Client: My target is the Activator of Hsp90 ATPase homologue 1/2-like C-terminal domain-containing protein from Phaeocystidibacter marisrubri.

Target sequence: MEFTIETKLPASPDDVFDAWLSSEKHSAMTGSPAHVSAEVGGRFHAWNQYISGTNLEIDRKTRILQAWRTTDFKQKTEDSLVEITFQKSGEGCLVTIHHSHLSSDGAKYKKGWEDYYFDPMERYFLSL

Starting minibinder, 85 residues: MKKEELSREQRKRILANQAYNHYKFVKDLREEGKNLSEEEYEKIYEGFAEAFFAYADEEDREAFERAYEKNGLSEEFFEELLEEL

Computed backbone of the complex, before any changes:
């Protein structure tokens, strides 16, 4: 299954993109440890090991494609795909997440992105 | 275009946001009736503490410790911590 969600954040696309690939800022936004490589082929963990995966493609400041899984994935289940784009929208950033290659129970991640990423990210950038 | 270092007030707002994120997370789990093990709950707490203490000054650490000692791992811990931040 797959879905697309989006939000507007009160920060530049460059800043949001950089924060996504920064271990320190990613951790600060969520309130949970993240360890993120900024390199193609690099690994990441977020939400204290709950989320993990691999950076597959990185288009500077505009787009990231990640192989993505959680500890809820069964051992034999292939990683899902998360495509994140960052577009200027007024004085802020339109962040779009296209999450694909999910099992039929993957609909739960739609609310998870909103509650545990978009909302925290908005609060983080408003706090700066 | 260099970013400024975080001010004390910016840092405290970030700490409050982090505490709120975990307050909401724990509350949502309870409302959904999810059966997490004690070990899973402790991991959530440890992750929060690690991220919090990375930004906390001495006063923030003391507030955290008081809230935890009084309330344990609970919604009341996060509520009290949020009031002190």
């Amino acid at each position: 299954m797959e879905f697309t969600i989006e939000t507007k954040l009160p920060a530049s696309p460059d800043d949001v993109f950089d924060a996504w690939l920064s271990s320190e800022k990613h951790s600060a936004m969520t309130g949970s440890p993240a360890h993120v490589s900024a390199e193609v082929g690099g690994r990441f963990h977020a939400w204290n090991q709950y989320i993990s995966g691999t950076n597959l493609e990185i288009d500077r400041k505009t787009r990231i494609l990640q192989a993505w899984r959680t500890t809820d994935f069964k051992q034999k289940t292939e990683d899902s795909l998360v495509e994140i784009t960052f577009q200027k929208s007024g004085e802020g950033c339109l962040v779009t997440i296209h999450h694909s290659h999910l099992s039929s129970d993957g609909a739960k991640y739609k609310k998870g992105w909103e509650d545990y990423y978009f909302d925290p990210m908005e609060r983080y950038f408003l706090s700066l | 275009m260099k970013k400024e270092e975080l001010s004390r007030e910016q840092r405290k707002r970030i700490l409050a946001n982090q505490a709120y994120n975990h307050y909401k997370f724990v509350k949502d789990l309870r409302e959904e009736g999810k059966n997490l093990s004690e070990e899973e709950y402790e991991k959530i707490y440890e992750g929060f503490a690690e991220a919090f203490f990375a930004y906390a000054d001495e006063e923030d650490r003391e507030a955290f410790e008081r809230a935890y000692e009084k309330n344990g791992l609970s919604e009341e811990f996060f509520e009290e911590l949020l009031e002190e931040l």

How does this design sit on the target?

Consultant: Every structure here, like every gain, loss or tie, is a computational estimate rather than a measurement. Two binder helices form the interface. Along helix 1, Q10, R13 and I14 meet target L128, S127 and Y124, while N17 and Y20 lie against target R123. Binder Q18 hydrogen-bonds to the backbone of target A28, and N21 to that of M29 and T30. Further along, binder H22 and F25 reach the target's aromatic W47 and Y116. Helix 2 covers the target loop from G31 to P33, with binder K43 reaching target N48 and Y55 resting on target A28.

Client: For the first round, would swapping the starting design for the G47E variant improve our hit?

Consultant: No, it is a large predicted setback. Binder G47, in helix 2, just grazes target G31, S32, P33 and N48. With glutamate there, no reliable bound arrangement emerges. Glycine has no side chain, so it probably lets the helix approach these loops more closely than glutamate can. The starting design remains the reference, meaning the best design so far.

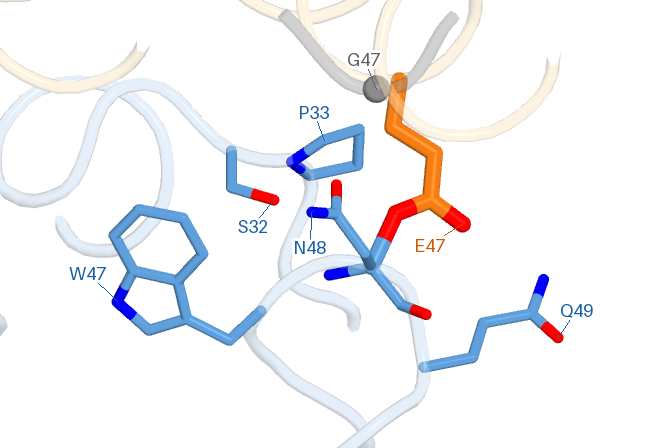
G47E, with the old residue in gray, the new side chain in orange, and target S32, P33, W47, N48 and Q49 in blue. Only one of the repeated predictions is pictured each time, with dashes for its possible hydrogen bonds; the description keeps to bonds found in a majority of the models.

Client: Would G47Q be a gain or a loss for binding?

Consultant: A heavy loss, as modelled. Glycine's light loop contacts again give way to an uncertain placement. Glutamine is about the size of glutamate but neutral, so negative charge alone is unlikely to be the trouble.

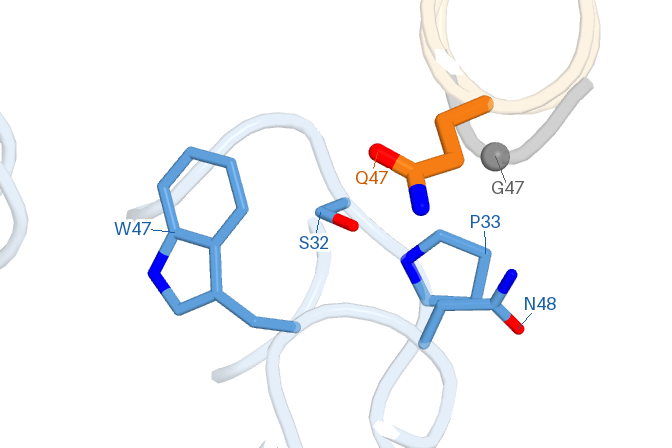
G47Q beside target S32, P33, W47 and N48.

Client: What happens to binding with K43M?

Consultant: Predicted binding stays about the same. This helix 2 residue hydrogen-bonds to target N48 through its own backbone, which methionine does too. That may be why removing the charge matters little. The reference keeps K43.

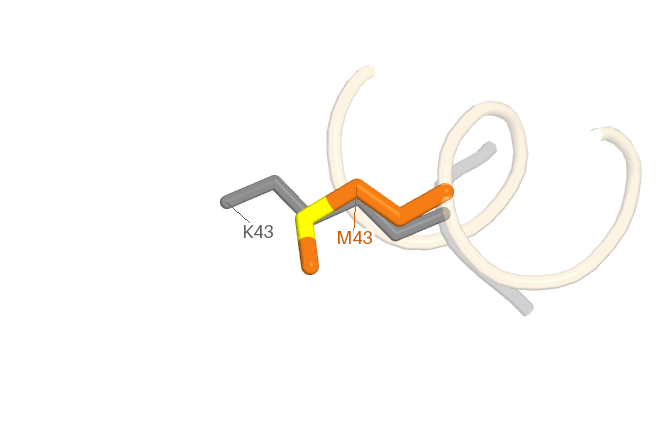
K43M, with no target residue near enough to be drawn.

Client: With G47R, is binding tightened or loosened?

Consultant: Greatly loosened, by the look of the prediction. Where glycine skims the target loops, arginine leaves the binder without a dependable pose. Negative, neutral and positive replacements all fare badly, which suggests a shortage of room.

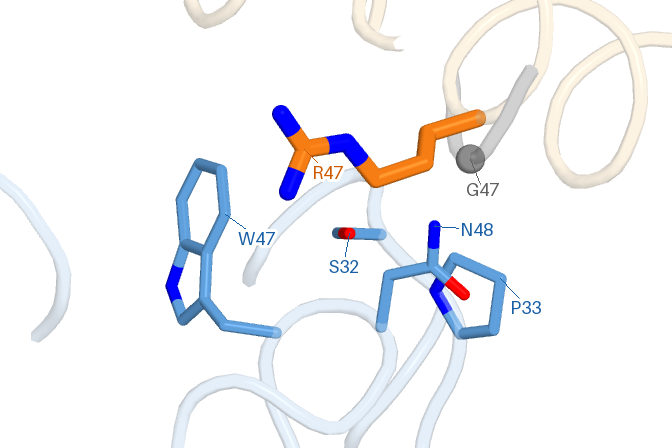
G47R beside target S32, P33, W47 and N48.

Client: How would you characterise the impact of Q18R+F25Y+Y55R on the bound state?

Consultant: The modelled bound state is strongly destabilised. In the reference, binder Q18 and Y55 engage target A28 from separate helices, and F25 lies against target Y116. The variant cannot be placed with confidence. Two long, charged arginines near a small alanine could be hard to accommodate, but this round cannot single out any edit.

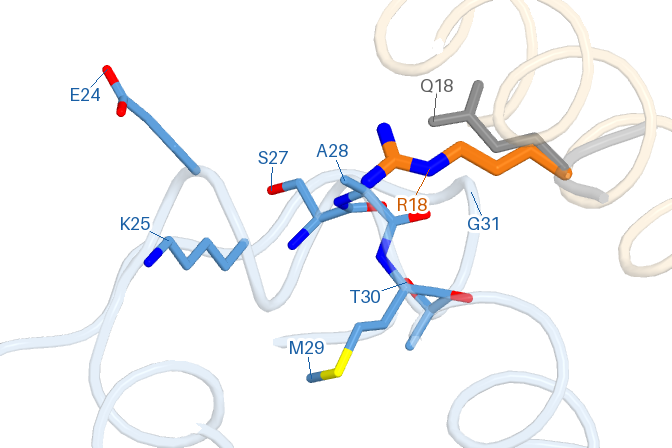
Q18R, with the variant laid onto the earlier design's pose, near target E24, K25 and S27 through G31.

Client: If E50S goes into the binder, is the complex more or less stable?

Consultant: About equally stable, as computed. Binder E50, in helix 2, rests on target P33, whereas the shorter serine hardly reaches it. That contact seems to contribute little, and E50 stays.

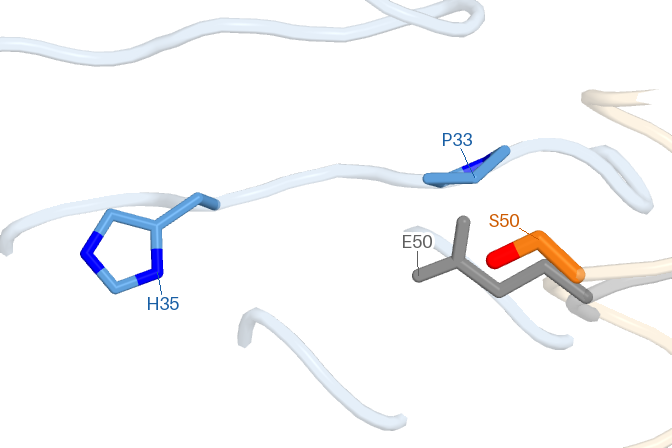
E50S with target P33 and H35.

Client: Would replacing the reference with R13H+Y20Q+A51L be an improvement?

Consultant: No, the prediction is a major setback. In the reference, binder R13 lies against target S127 and bonds to its backbone, Y20 leans on target R123, and A51 in helix 2 sits on target G31 and S32. The variant has no trustworthy pose. Lost helix 1 contacts or crowding by leucine could be responsible, but their effects cannot be separated.

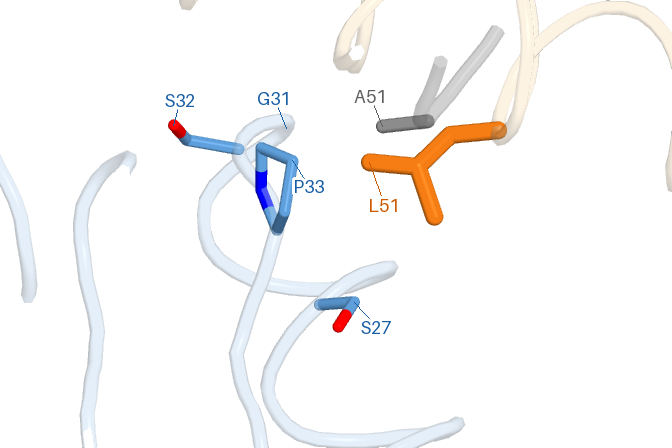
A51L with target S27, G31, S32 and P33.

Client: Is N17W a gain or a loss?

Consultant: A predicted loss. Tryptophan lies against target R123 as asparagine does, but binder N21, a turn along helix 1, loses its hydrogen bond to the backbone of target M29. A new backbone bond from binder K2 to target E24 apparently does not compensate. The bulky ring may disturb how the helix seats.

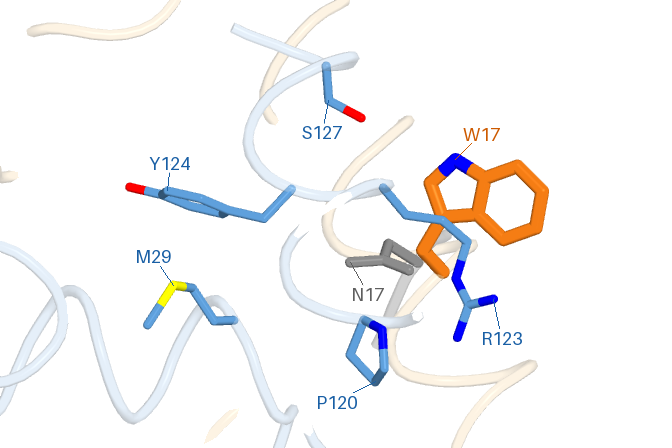
N17W among target M29, P120, R123, Y124 and S127.

Client: What does Q18M do to binding?

Consultant: Predicted binding increases. This helix 1 position gives up its hydrogen bond to the backbone of target A28 and instead nestles against A28, still touching G31. Flexible, nonpolar methionine plausibly suits the surface of these small residues better than an amide does. The gain comes despite binder K24 losing contact with target D115. Q18M enters the reference.

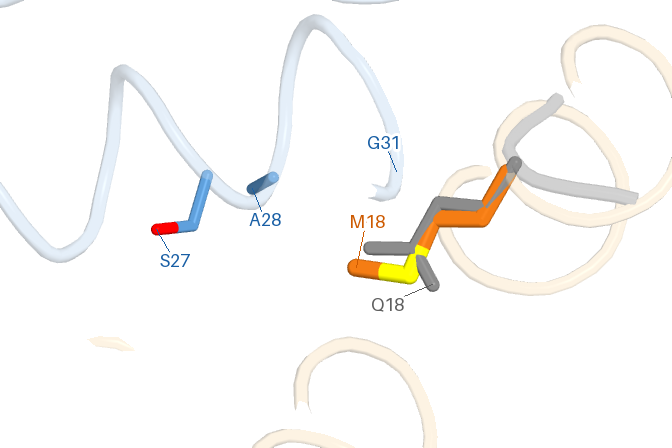
Q18M with target S27, A28 and G31.

Client: Does A51V tighten or loosen binding?

Consultant: It tightens it, according to the prediction. Valine keeps alanine's contacts with target G31 and S32 and adds S27 and P33. Elsewhere, binder H22 settles against target S32, and K24 regains target D115. A little more nonpolar bulk seems to fill spare space beside the loop. Leucine may overfill it, though that edit appears only in combination. A51V is carried forward.

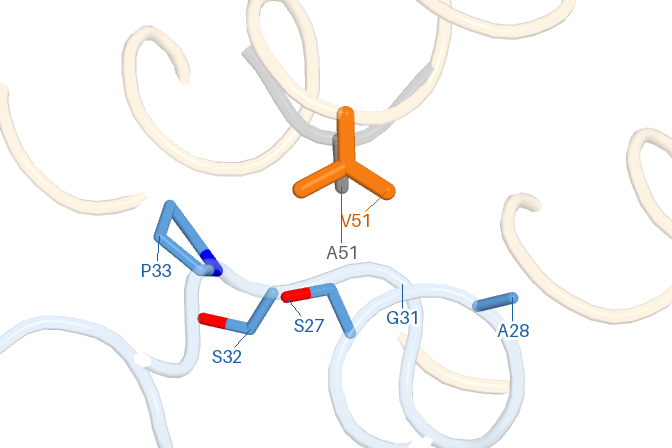
A51V with target S27, A28, G31, S32 and P33.

Client: How does F25M affect the bound state?

Consultant: The computed bound state is stabilised. Phenylalanine at this helix 1 position contacts target Y116, while methionine reaches both Y116 and W47. Its bendable, sulfur-containing chain probably fits against the two aromatic residues more readily than a rigid ring. The reference now includes F25M.

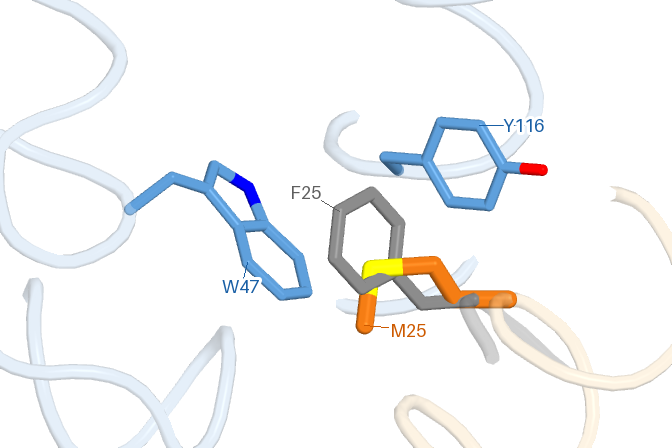
F25M with target W47 and Y116.

Client: Would N21Y make the complex more or less stable?

Consultant: Less stable, as predicted. Binder N21 hydrogen-bonds to target R123 and to the backbone of M29 and T30. Tyrosine trades these for a bond to the backbone of target D119, lying against D119, P120 and R123. Binder N17 gains a bond to R123, but H22 loses target S32. The short amide seems better matched to this polar site, so N21 stays.

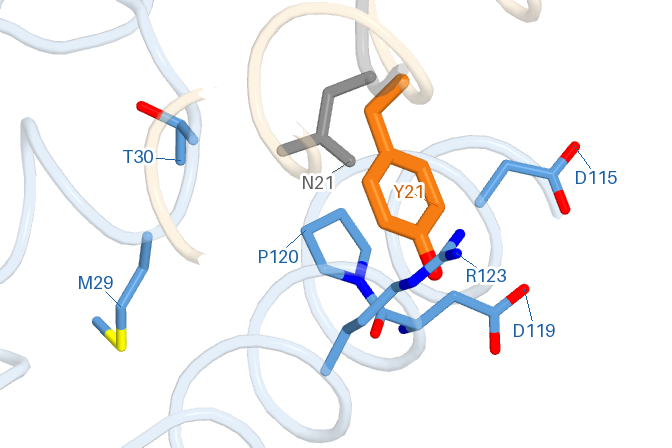
N21Y among target M29, T30, D115, D119, P120 and R123.

Client: Would the K3R variant improve on the reference?

Consultant: No, it is modelled as a lateral change. Binder K3, in the N-terminal loop, makes a backbone hydrogen bond to target E24, while arginine only brushes that residue. The bond appears dispensable, and the reference is unchanged.

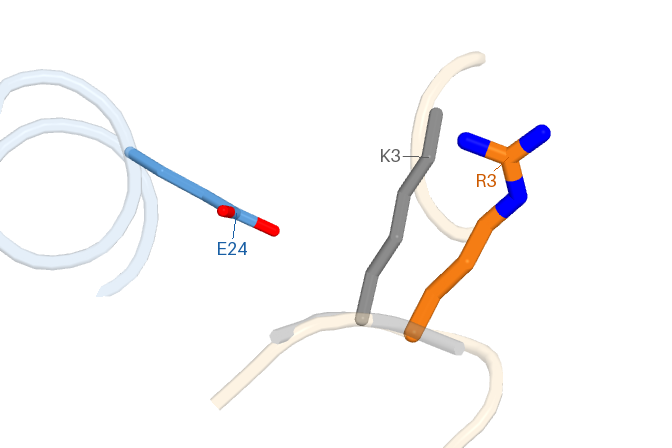
K3R with target E24.

Client: Is M1I+N17E+E50L a gain or a loss for binding?

Consultant: A loss is expected. In the current reference, binder N17 hydrogen-bonds to target S127 and the backbone of R123. Glutamate replaces those bonds with a salt bridge to R123. Meanwhile, binder N21 loses its bonds to target M29 and T30, and H22 loses target S32. Binder position 1 remains marginal, and L50 rests on target P33 as E50 does. The disrupted hydrogen bonds are a plausible cause, though no edit is isolated. None is kept.

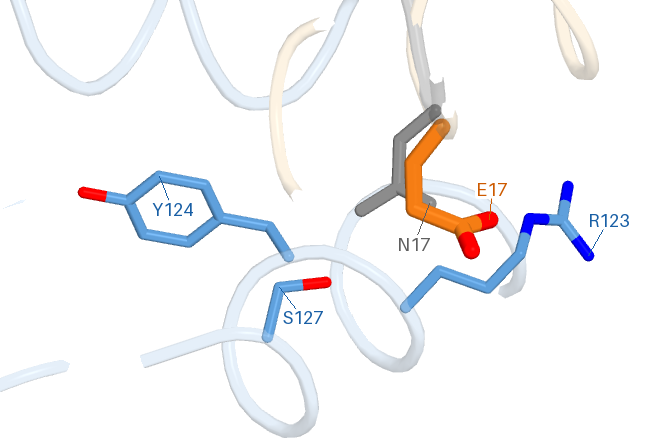
N17E with target R123, Y124 and S127.

Client: What happens to binding on introducing M18V?

Consultant: Computed binding decreases. Valine keeps target G31 but loses methionine's contact with A28. Being nonpolar is apparently not enough here, and the short, branched side chain probably lacks the reach. M18 stays.

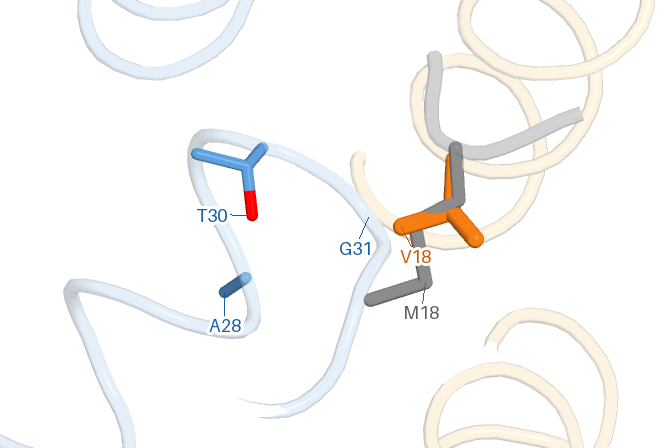
M18V with target A28, T30 and G31.

Client: With K2S+K43E+L73A, is binding tightened or loosened?

Consultant: Tightened, going by the prediction, and all three edits join the reference. Binder loop position 2 still only grazes target E24, position 43 keeps its backbone bond to target N48, and loop position 73 has no consistent target contact before or after. Binder E4 now comes near target E24, a normally unfavorable pairing of like charges. These contacts do not explain the gain, and no single edit can take the credit.

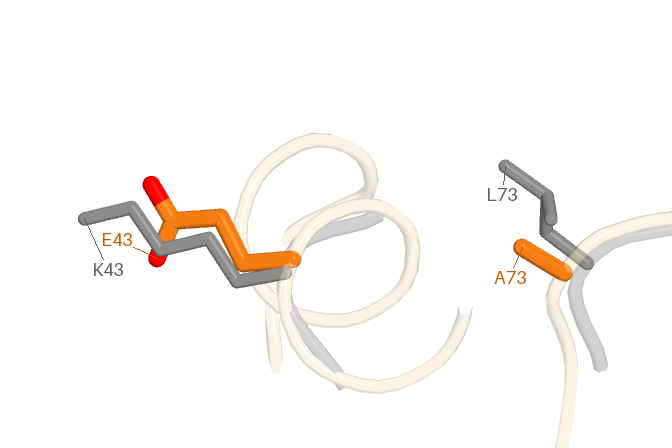
K43E and L73A, with no target residue near enough to be drawn.

Client: Which design is best overall?

Consultant: The one carrying K2S+Q18M+F25M+K43E+A51V+L73A. It is predicted to bind far better than the start, and its interface is modelled with confidence.

Final sequence: MSKEELSREQRKRILANMAYNHYKMVKDLREEGKNLSEEEYEEIYEGFAEVFFAYADEEDREAFERAYEKNGASEEFFEELLEEL

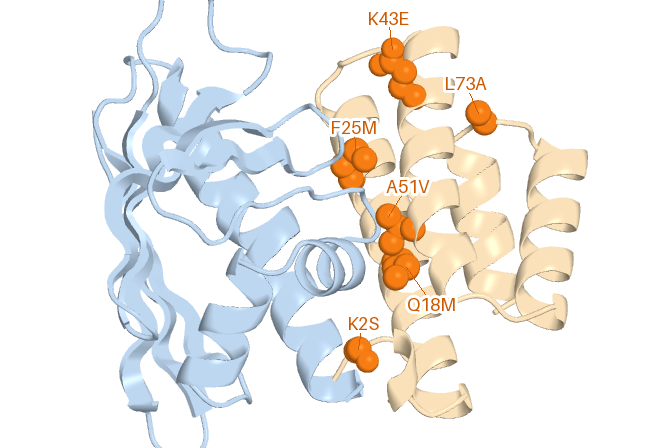
The whole final complex, with the target in pale blue, the binder in pale orange and side chains that differ from the start as orange spheres.

Client: So what does this target want from a binder?

Consultant: The predictions favor well-fitted nonpolar side chains around a preserved set of hydrogen bonds. On the binder, that means methionine at 18 to span target A28 and G31, valine at 51 against target S27 and the G31 to P33 loop, and methionine at 25 against target W47 and Y116. They favor asparagine at binder 21, bonding to the backbone of target M29 and T30, and at 17, bonding to target R123 and S127.

Binder Q10, R13, I14, Y20, H22, D28 and Y55 extend the interface, and K24 forms a salt bridge with target D115, though none is varied alone. Binder positions 3, 43 and 50 tolerate the single edits tried.

The predictions argue most strongly for keeping glycine at binder 47, where long side chains fare badly whatever their charge. They also disfavor large aromatics at 17 or 21, and shortening 18 to valine.